User: The target is a bacterial plasmid stabilization system protein, possibly one domain of it. The binder is an antibody Fv, with a heavy chain (H:) and a light chain (L:).
Target: MLNLTFHPDLSQEIKSSYDWYQLQAKGLGDDFIKELEPAFKTILALPRTWPKFGANHHRFLLSRFPFSVIYQVHSDNLYVIAIMHNSKNPGYWLKRG
Starting binder: VH: EVQLVESGGGLVQPGGSLRLSCAASGYTFSSNYMHWVRQAPGKGLEWVARVRPSDGSTSYNQKFKGRFTLSVDNSKNTAYLQMNSLRAEDTAVYYCARSNTDWWGQGTLVTVSS VL: DIQMTQSPSSLSASVGDRVTITCRSSQSNLAGLGFAILHWYQQKPGKAPKLLIYTTDELLSGVPSRFSGSGSGTDFTLTISSLQPEDFATYFCSQNDGDTQTFGQGTKVEIK
How does the starting design sit?

Reply: In the model, L:Leu30, L:Leu33, L:Phe35 and L:Ile37, all in CDR-L1, cover a greasy patch on the target's strand and helices: Phe6, Leu10, Ile14, Tyr18, Ile33 and Phe40. Charge pairs surround it: L:Glu58 with Lys15, L:Asp99 with Lys34, and H:Arg52 with Asp31. H:Tyr33 reaches Lys26, Gly27 and Asp31. Binder residues carry a chain prefix and target residues carry none; numbers simply run along each chain. Structures and binding effects alike come from computation, not from any experiment.

User: First step: how's binding affected by H:Tyr33 to proline, L:Phe35 to leucine and L:Glu58 to arginine together?

Reply: Negatively, and by a large predicted margin, so the starting design remains the best design so far. H:Tyr33 hydrogen-bonds to Asp31, L:Phe35 sits against Ile14, Lys15, Tyr18 and Ile33, and L:Glu58 pairs with Lys15. The variant has no reliable modelled pose, so its new contacts can't be read. Arginine facing Lys15 would probably repel it, but the three edits can't be separated.

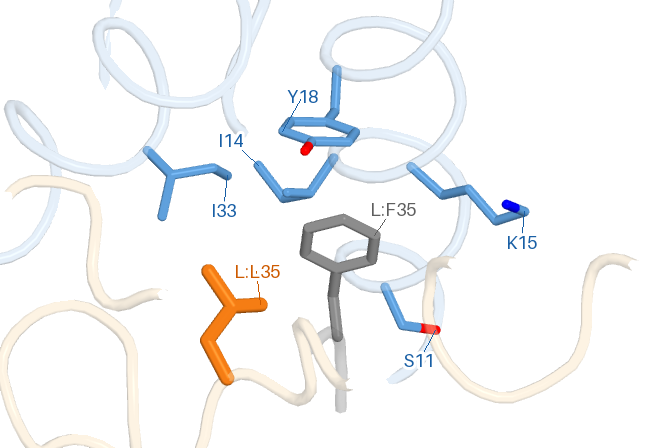
L:Phe35 to leucine, old side chain gray and new one orange, laid onto the earlier pose beside the target's Ser11, Ile14, Lys15, Tyr18 and Ile33 in blue. In every panel, a dashed line is a polar contact in that particular model; some don't hold up in repeat predictions, and the text doesn't count them.

User: Next, L:Phe35 to methionine alone. What would you expect if that edit were applied to the binder and then tested against the target?

Reply: Expect much weaker binding, likely. The best design so far is unchanged. L:Phe35 lies in CDR-L1 against Ile14, Lys15, Tyr18 and Ile33, and the model can't place the methionine variant with confidence. Methionine is also hydrophobic, so the missing aromatic ring is a plausible reason.

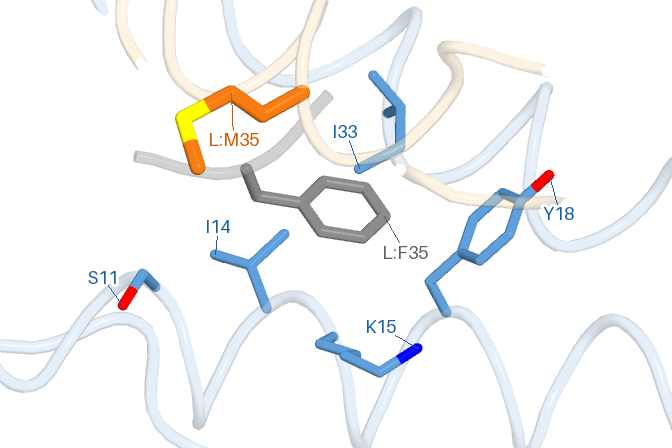
L:Phe35 to methionine, laid onto the earlier pose, with the target's Ser11, Ile14, Lys15, Tyr18 and Ile33.

User: Could L:Asp99 to glutamine boost the avidity of the binder for the target?

Reply: No, it is predicted to weaken binding, and by a lot; the edit is dropped. L:Asp99, in CDR-L3, forms a salt bridge with Lys34. Glutamine is polar but uncharged, so it can't keep that charge pair, which may be what hurts. No dependable pose exists to show what replaces it.

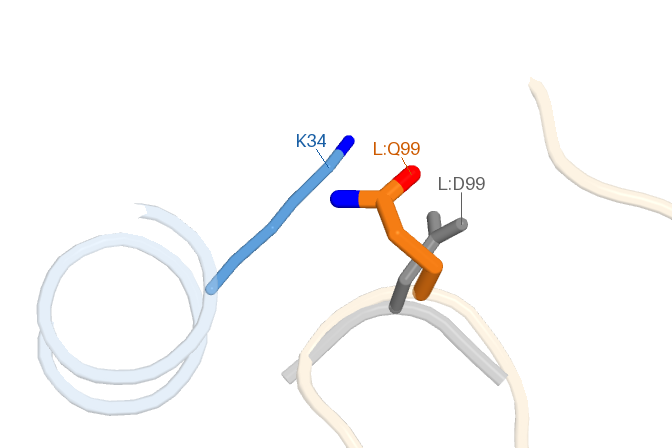
L:Asp99 to glutamine, laid onto the earlier pose, with the target's Lys34.

User: Is the L:Gly98 to aspartate variant worse at binding the target than the best design so far?

Reply: Yes, it is predicted to be far worse, and the best design so far stands. L:Gly98, in CDR-L3, comes only lightly near Asp30, Asp31 and Lys34. The modelled pose of the variant isn't trustworthy. One possible reason is size: glycine has no side chain, and this spot may lack room for one.

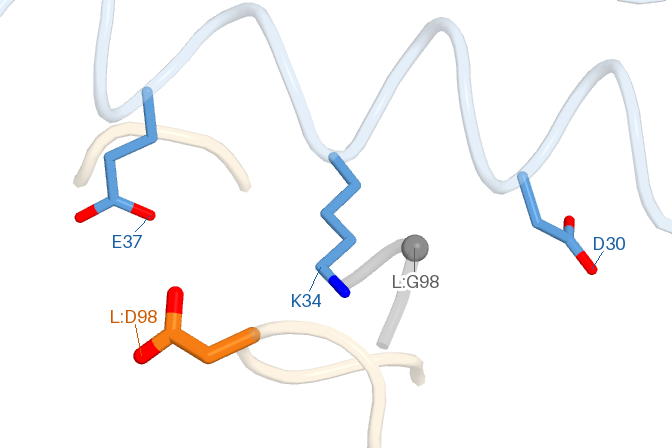
L:Gly98 to aspartate, laid onto the earlier pose, with the target's Asp30, Lys34 and Glu37.

User: Characterise the effect of H:Ser99 to aspartate on binding to the target.

Reply: Favourable: binding is predicted to improve, and this edit is carried forward. H:Ser99, in CDR-H3, only touches Lys26. Aspartate keeps that contact and adds hydrogen bonds to Gln22 and to the backbone of Gly27. Its negative charge probably suits Lys26, though it also lies near Asp30, a like charge. Elsewhere, L:Asn29 gains contact with Leu4.

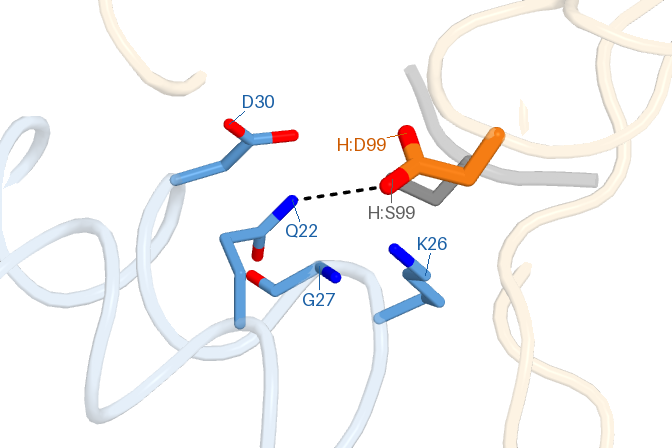
H:Ser99 to aspartate, with the target's Gln22, Lys26, Gly27 and Asp30.

User: On that updated design, does combining H:Ser31 to isoleucine with L:Asn96 to serine cost us anything in binding to the target?

Reply: No, it is predicted to gain binding, and both edits are kept. H:Ser31, in CDR-H1, hardly meets the target, whereas isoleucine rests on Ala25. In CDR-L3, L:Asn96 gives up a hydrogen bond to Asp30, and serine holds no steady contact in this model. H:Arg98 also gains contact with Lys26. The pair was changed together, so neither edit can claim the gain.

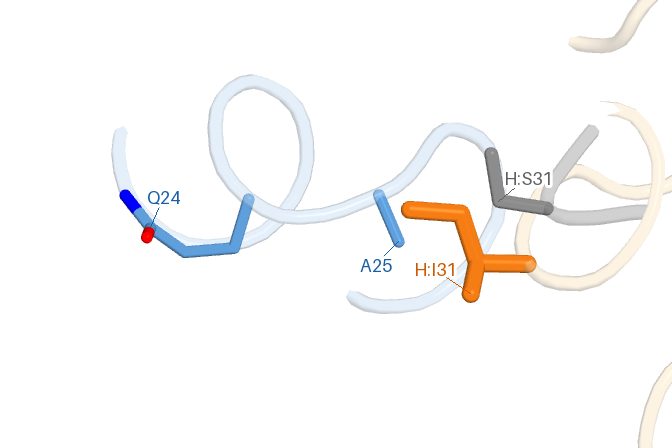
H:Ser31 to isoleucine, with the target's Gln24 and Ala25.

User: How's binding affected by L:Gly32 to proline?

Reply: Negatively, according to the prediction, so glycine stays. L:Gly32, in CDR-L1, just grazes Phe6, while proline packs against it. That is more contact, not less, so the contacts don't explain the loss.

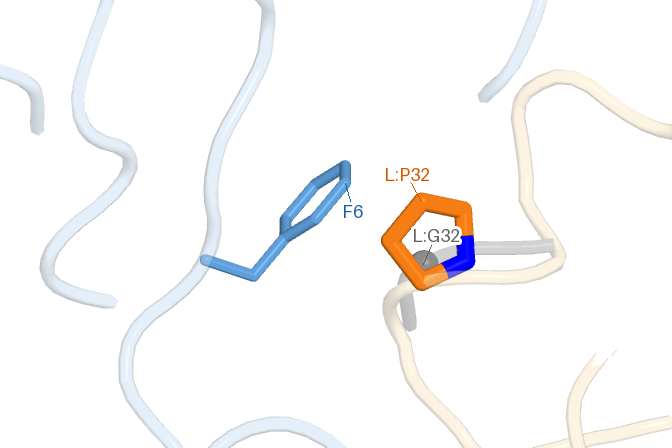
L:Gly32 to proline, with the target's Phe6.

User: What would you expect if L:Leu33 to aspartate and L:Ile37 to leucine were applied to the binder and then tested against the target?

Reply: Expect much weaker binding, likely; neither edit is kept. L:Leu33 lies against Phe6 and Phe40, and L:Ile37 against Tyr18 and Ile33. In the variant the whole pose differs: aspartate hydrogen-bonds to His74, and leucine only skims Thr5 and Asn77. A charged side chain probably fits poorly on the greasy patch, but the edits came as a pair.

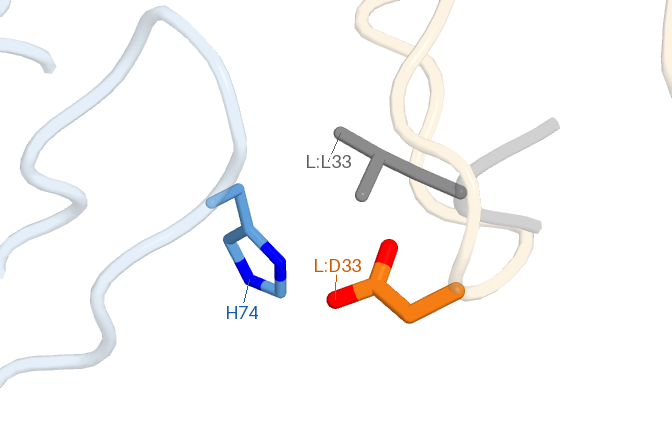
L:Leu33 to aspartate, the old binder laid onto the new pose, with the target's His74.

User: Could L:Leu30 to histidine, L:Leu33 to methionine and L:Phe35 to threonine together boost the avidity of the binder for the target?

Reply: No, the trio is predicted to weaken binding severely, and the best design so far holds. Histidine 30 loses Leu36 and Phe40, touching Leu4 and hydrogen-bonding through its backbone to Glu37. Methionine 33 keeps Phe6 but not Phe40. Threonine 35 has no steady contact, and L:Tyr54 lets go of Tyr18. A new salt bridge from L:Asp57 to Lys15 doesn't make up for it. Losing the aromatic ring at 35 probably contributes, as the methionine edit there suggests.

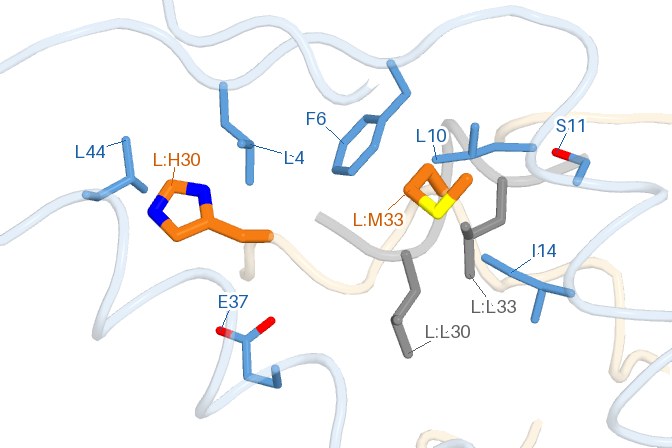
L:Leu30 to histidine and L:Leu33 to methionine, the old binder laid onto the new pose, with the target's Leu4, Phe6, Leu10, Ser11, Ile14, Glu37 and Leu44.

User: Is the variant with H:Asp102 to glutamine and L:Asn29 to arginine worse at binding the target than the best design so far?

Reply: No, it is predicted to be about equivalent, so nothing is carried forward. H:Asp102, in CDR-H3, is marginal, and glutamine there finds no steady contact. In CDR-L1, L:Asn29 hydrogen-bonds to Glu37; arginine forms a salt bridge with it instead, but also sits near Lys41, a like charge. Meanwhile H:Asp99 loses its hydrogen bond to Gln22 and H:Arg98 its contact with Lys26. Gains and losses may simply offset.

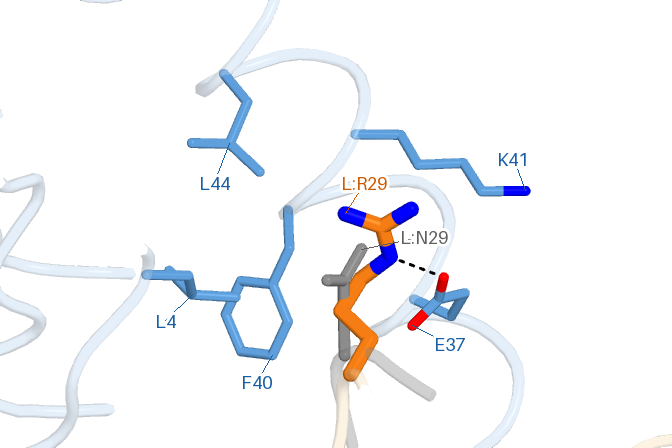
L:Asn29 to arginine, with the target's Leu4, Glu37, Phe40, Lys41 and Leu44.

User: Characterise the effect of H:Ile31 to leucine plus L:Gly98 to arginine on binding to the target.

Reply: Unfavourable: binding is predicted to suffer badly, and both edits are dropped. H:Ile31 rests on Ala25, and L:Gly98 lies near Asp30, Asp31 and Lys34. No pose of the variant can be relied on. Arginine's charge might suit the two aspartates, yet the result is poor, which again hints at limited room at 98. The paired leucine leaves that unproven.

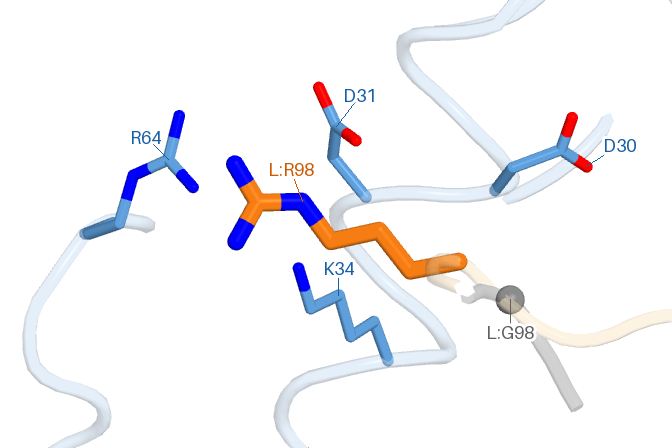
L:Gly98 to arginine, laid onto the earlier pose, with the target's Asp30, Asp31, Lys34 and Arg64.

User: Does combining H:Asn32 to aspartate, H:Asn100 to serine and L:Leu30 to methionine cost us anything in binding to the target?

Reply: No, it is predicted to gain binding, and all three edits are carried forward. The contacts barely move: residue 32 still hydrogen-bonds to the backbone of Lys26, residue 100 still hydrogen-bonds to Gln22, and residue 30 still covers Leu36, Glu37 and Phe40. H:Arg98 even loses Lys26. Aspartate's negative charge near Lys26 may help, but the contacts don't settle which edit matters.

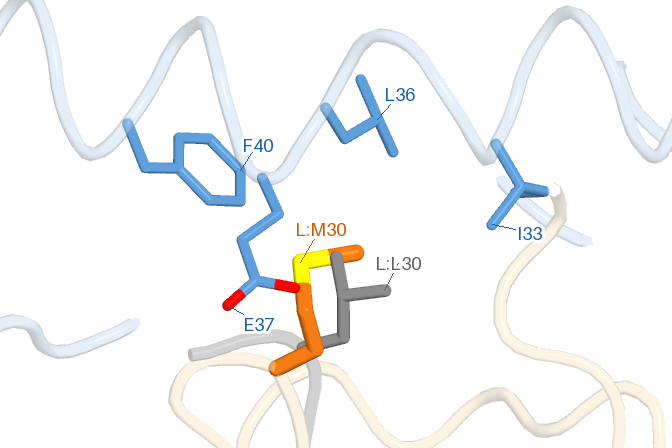
L:Leu30 to methionine, with the target's Ile33, Leu36, Glu37 and Phe40.

User: How's binding affected by L:Met30 to histidine, starting from that new best design?

Reply: Negatively, the model predicts, so methionine stays. Histidine gains a hydrogen bond to Glu37 and keeps Phe40, but loses Leu36. Its greater polarity probably suits this greasy spot less well.

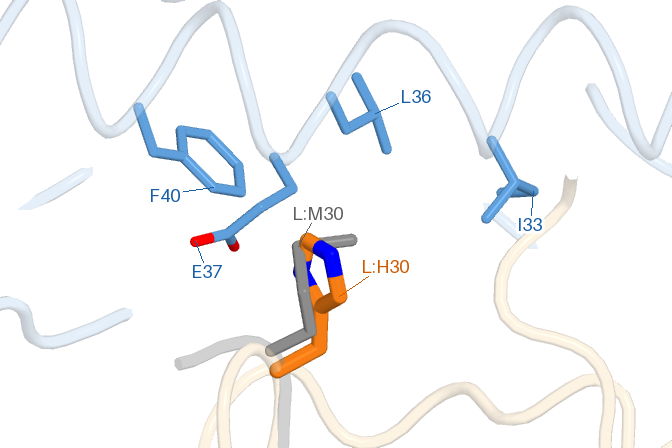
L:Met30 to histidine, with the target's Ile33, Leu36, Glu37 and Phe40.

User: What would you expect if H:Tyr33 to lysine, H:Arg50 to asparagine and H:Arg52 to tryptophan were applied to the binder and then tested against the target?

Reply: Expect much weaker binding, likely; the best design so far is unchanged. Lysine 33 forms salt bridges with Asp30 and Asp31, and tryptophan 52 covers Gly27, Leu28 and Asp31. But both arginines' salt bridges with Asp31 vanish, asparagine 50 touches nothing steadily, and H:Ile31 loses Ala25. Losing those charge pairs may outweigh the new contacts, though the three edits can't be told apart.

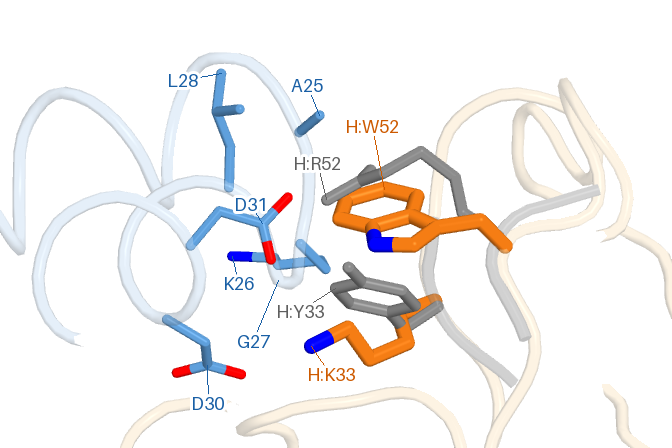
H:Arg52 to tryptophan and H:Tyr33 to lysine, with the target's Ala25, Lys26, Gly27, Leu28, Asp30 and Asp31.

User: Could L:Met30 to arginine with L:Gly32 to alanine boost the avidity of the binder for the target?

Reply: No, the pair is predicted to weaken binding, and neither edit is kept. Arginine 30 gives up the cover over Leu36 and Phe40 and only brushes Phe6 and Glu37, while alanine 32 gains Ile14. A charged side chain probably suits the greasy surface poorly, but alanine's share is unknown.

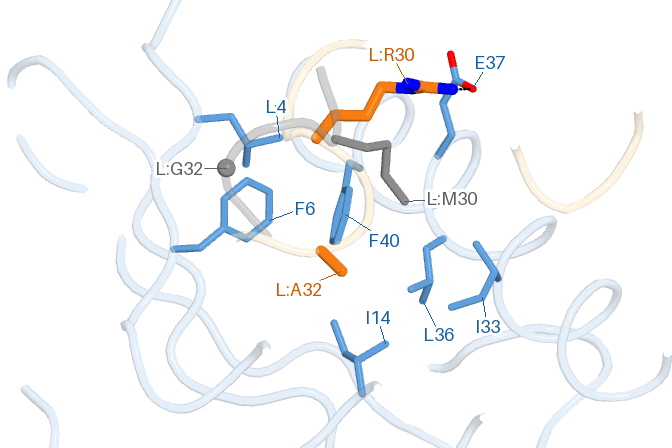
L:Met30 to arginine and L:Gly32 to alanine, with the target's Leu4, Phe6, Ile14, Ile33, Leu36, Glu37 and Phe40.

User: Is the H:Ile31 to glutamate variant worse at binding the target than the best design so far?

Reply: No, it is predicted to be roughly equivalent, so isoleucine simply stays. Isoleucine rests on Ala25; glutamate only grazes Ala25 and Lys26. This edge of the interface probably contributes little.

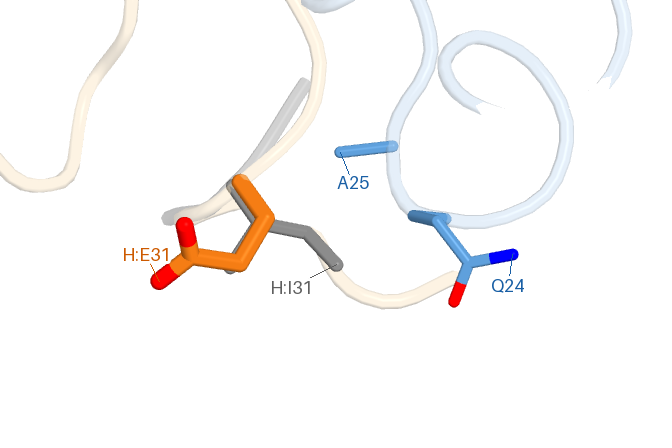
H:Ile31 to glutamate, with the target's Gln24 and Ala25.

User: Characterise the effect of H:Asp32 to threonine and L:Asp99 to serine on binding to the target.

Reply: Unfavourable: binding is predicted to suffer greatly, and both aspartates stay. Threonine still touches Lys26 but loses the hydrogen bond to its backbone. Serine still touches Lys34 but loses the salt bridge, and H:Arg50 loses its own with Asp31. Removing two negative charges beside lysines is a likely cause, with the shares unresolved.

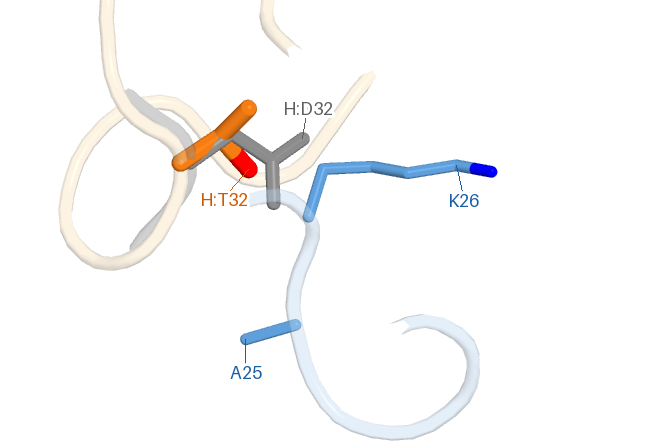
H:Asp32 to threonine, with the target's Ala25 and Lys26.

User: Does H:Arg52 to aspartate cost us anything in binding to the target?

Reply: Yes, a large loss of binding is predicted, and arginine stays. H:Arg52, in CDR-H2, forms a salt bridge with Asp31. Aspartate would put like charge there, probably swapping attraction for repulsion. The variant's pose is too uncertain to show more.

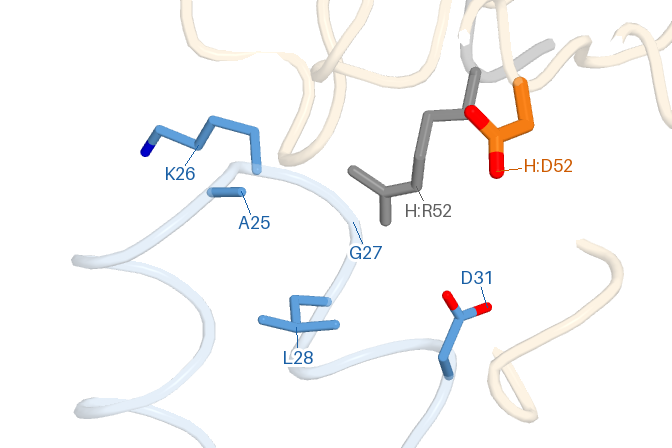
H:Arg52 to aspartate, laid onto the earlier pose, with the target's Ala25, Lys26, Gly27, Leu28 and Asp31.

User: Which design ends up best overall?

Reply: The one that took in H:Asp32, H:Ser100 and L:Met30, on top of H:Ile31, H:Asp99 and L:Ser96. It is predicted to bind far better than the start, with a confident modelled interface.
Final binder: VH: EVQLVESGGGLVQPGGSLRLSCAASGYTFSIDYMHWVRQAPGKGLEWVARVRPSDGSTSYNQKFKGRFTLSVDNSKNTAYLQMNSLRAEDTAVYYCARDSTDWWGQGTLVTVSS VL: DIQMTQSPSSLSASVGDRVTITCRSSQSNMAGLGFAILHWYQQKPGKAPKLLIYTTDELLSGVPSRFSGSGSGTDFTLTISSLQPEDFATYFCSQSDGDTQTFGQGTKVEIK

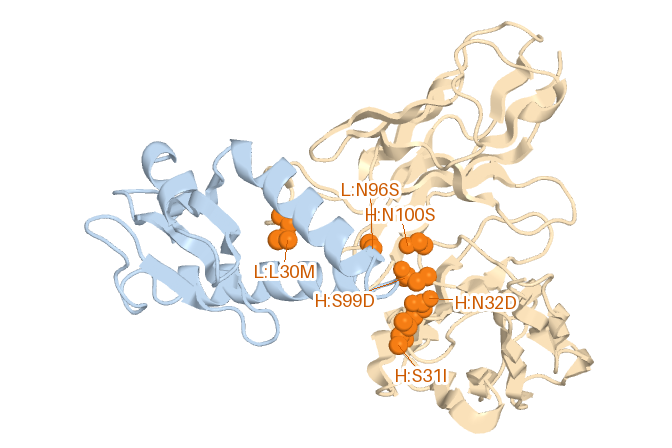
The whole final complex, target pale blue and binder pale orange, with the side chains that differ from the start as orange spheres.

User: So what does this target want from a binder?

Reply: The predictions favor a greasy, partly aromatic CDR-L1 ringed by matched charges. Keep phenylalanine at L:35; methionine alone fails there. At L:30, methionine is favored over histidine, and arginine also looks poor, though it was tested alongside another edit. L:Leu33 and L:Ile37 appear worth keeping, but their replacements were only tried in combinations.

Keep an acid at L:99 for Lys34 and arginine at H:52 for Asp31. Aspartate at H:99 is predicted to help on its own, near Lys26 and Gln22; aspartate at H:32 looks suitable, with less certainty. H:Tyr33, H:Arg50 and L:Glu58 make sensible contacts, but no edit isolates their value.

Avoid aspartate at L:Gly98 and proline at L:Gly32; other side chains at these glycines look risky too. H:31 is tolerant, at least of isoleucine or glutamate. Above all, more contact doesn't guarantee a better prediction: proline at L:32 gains contact and still loses.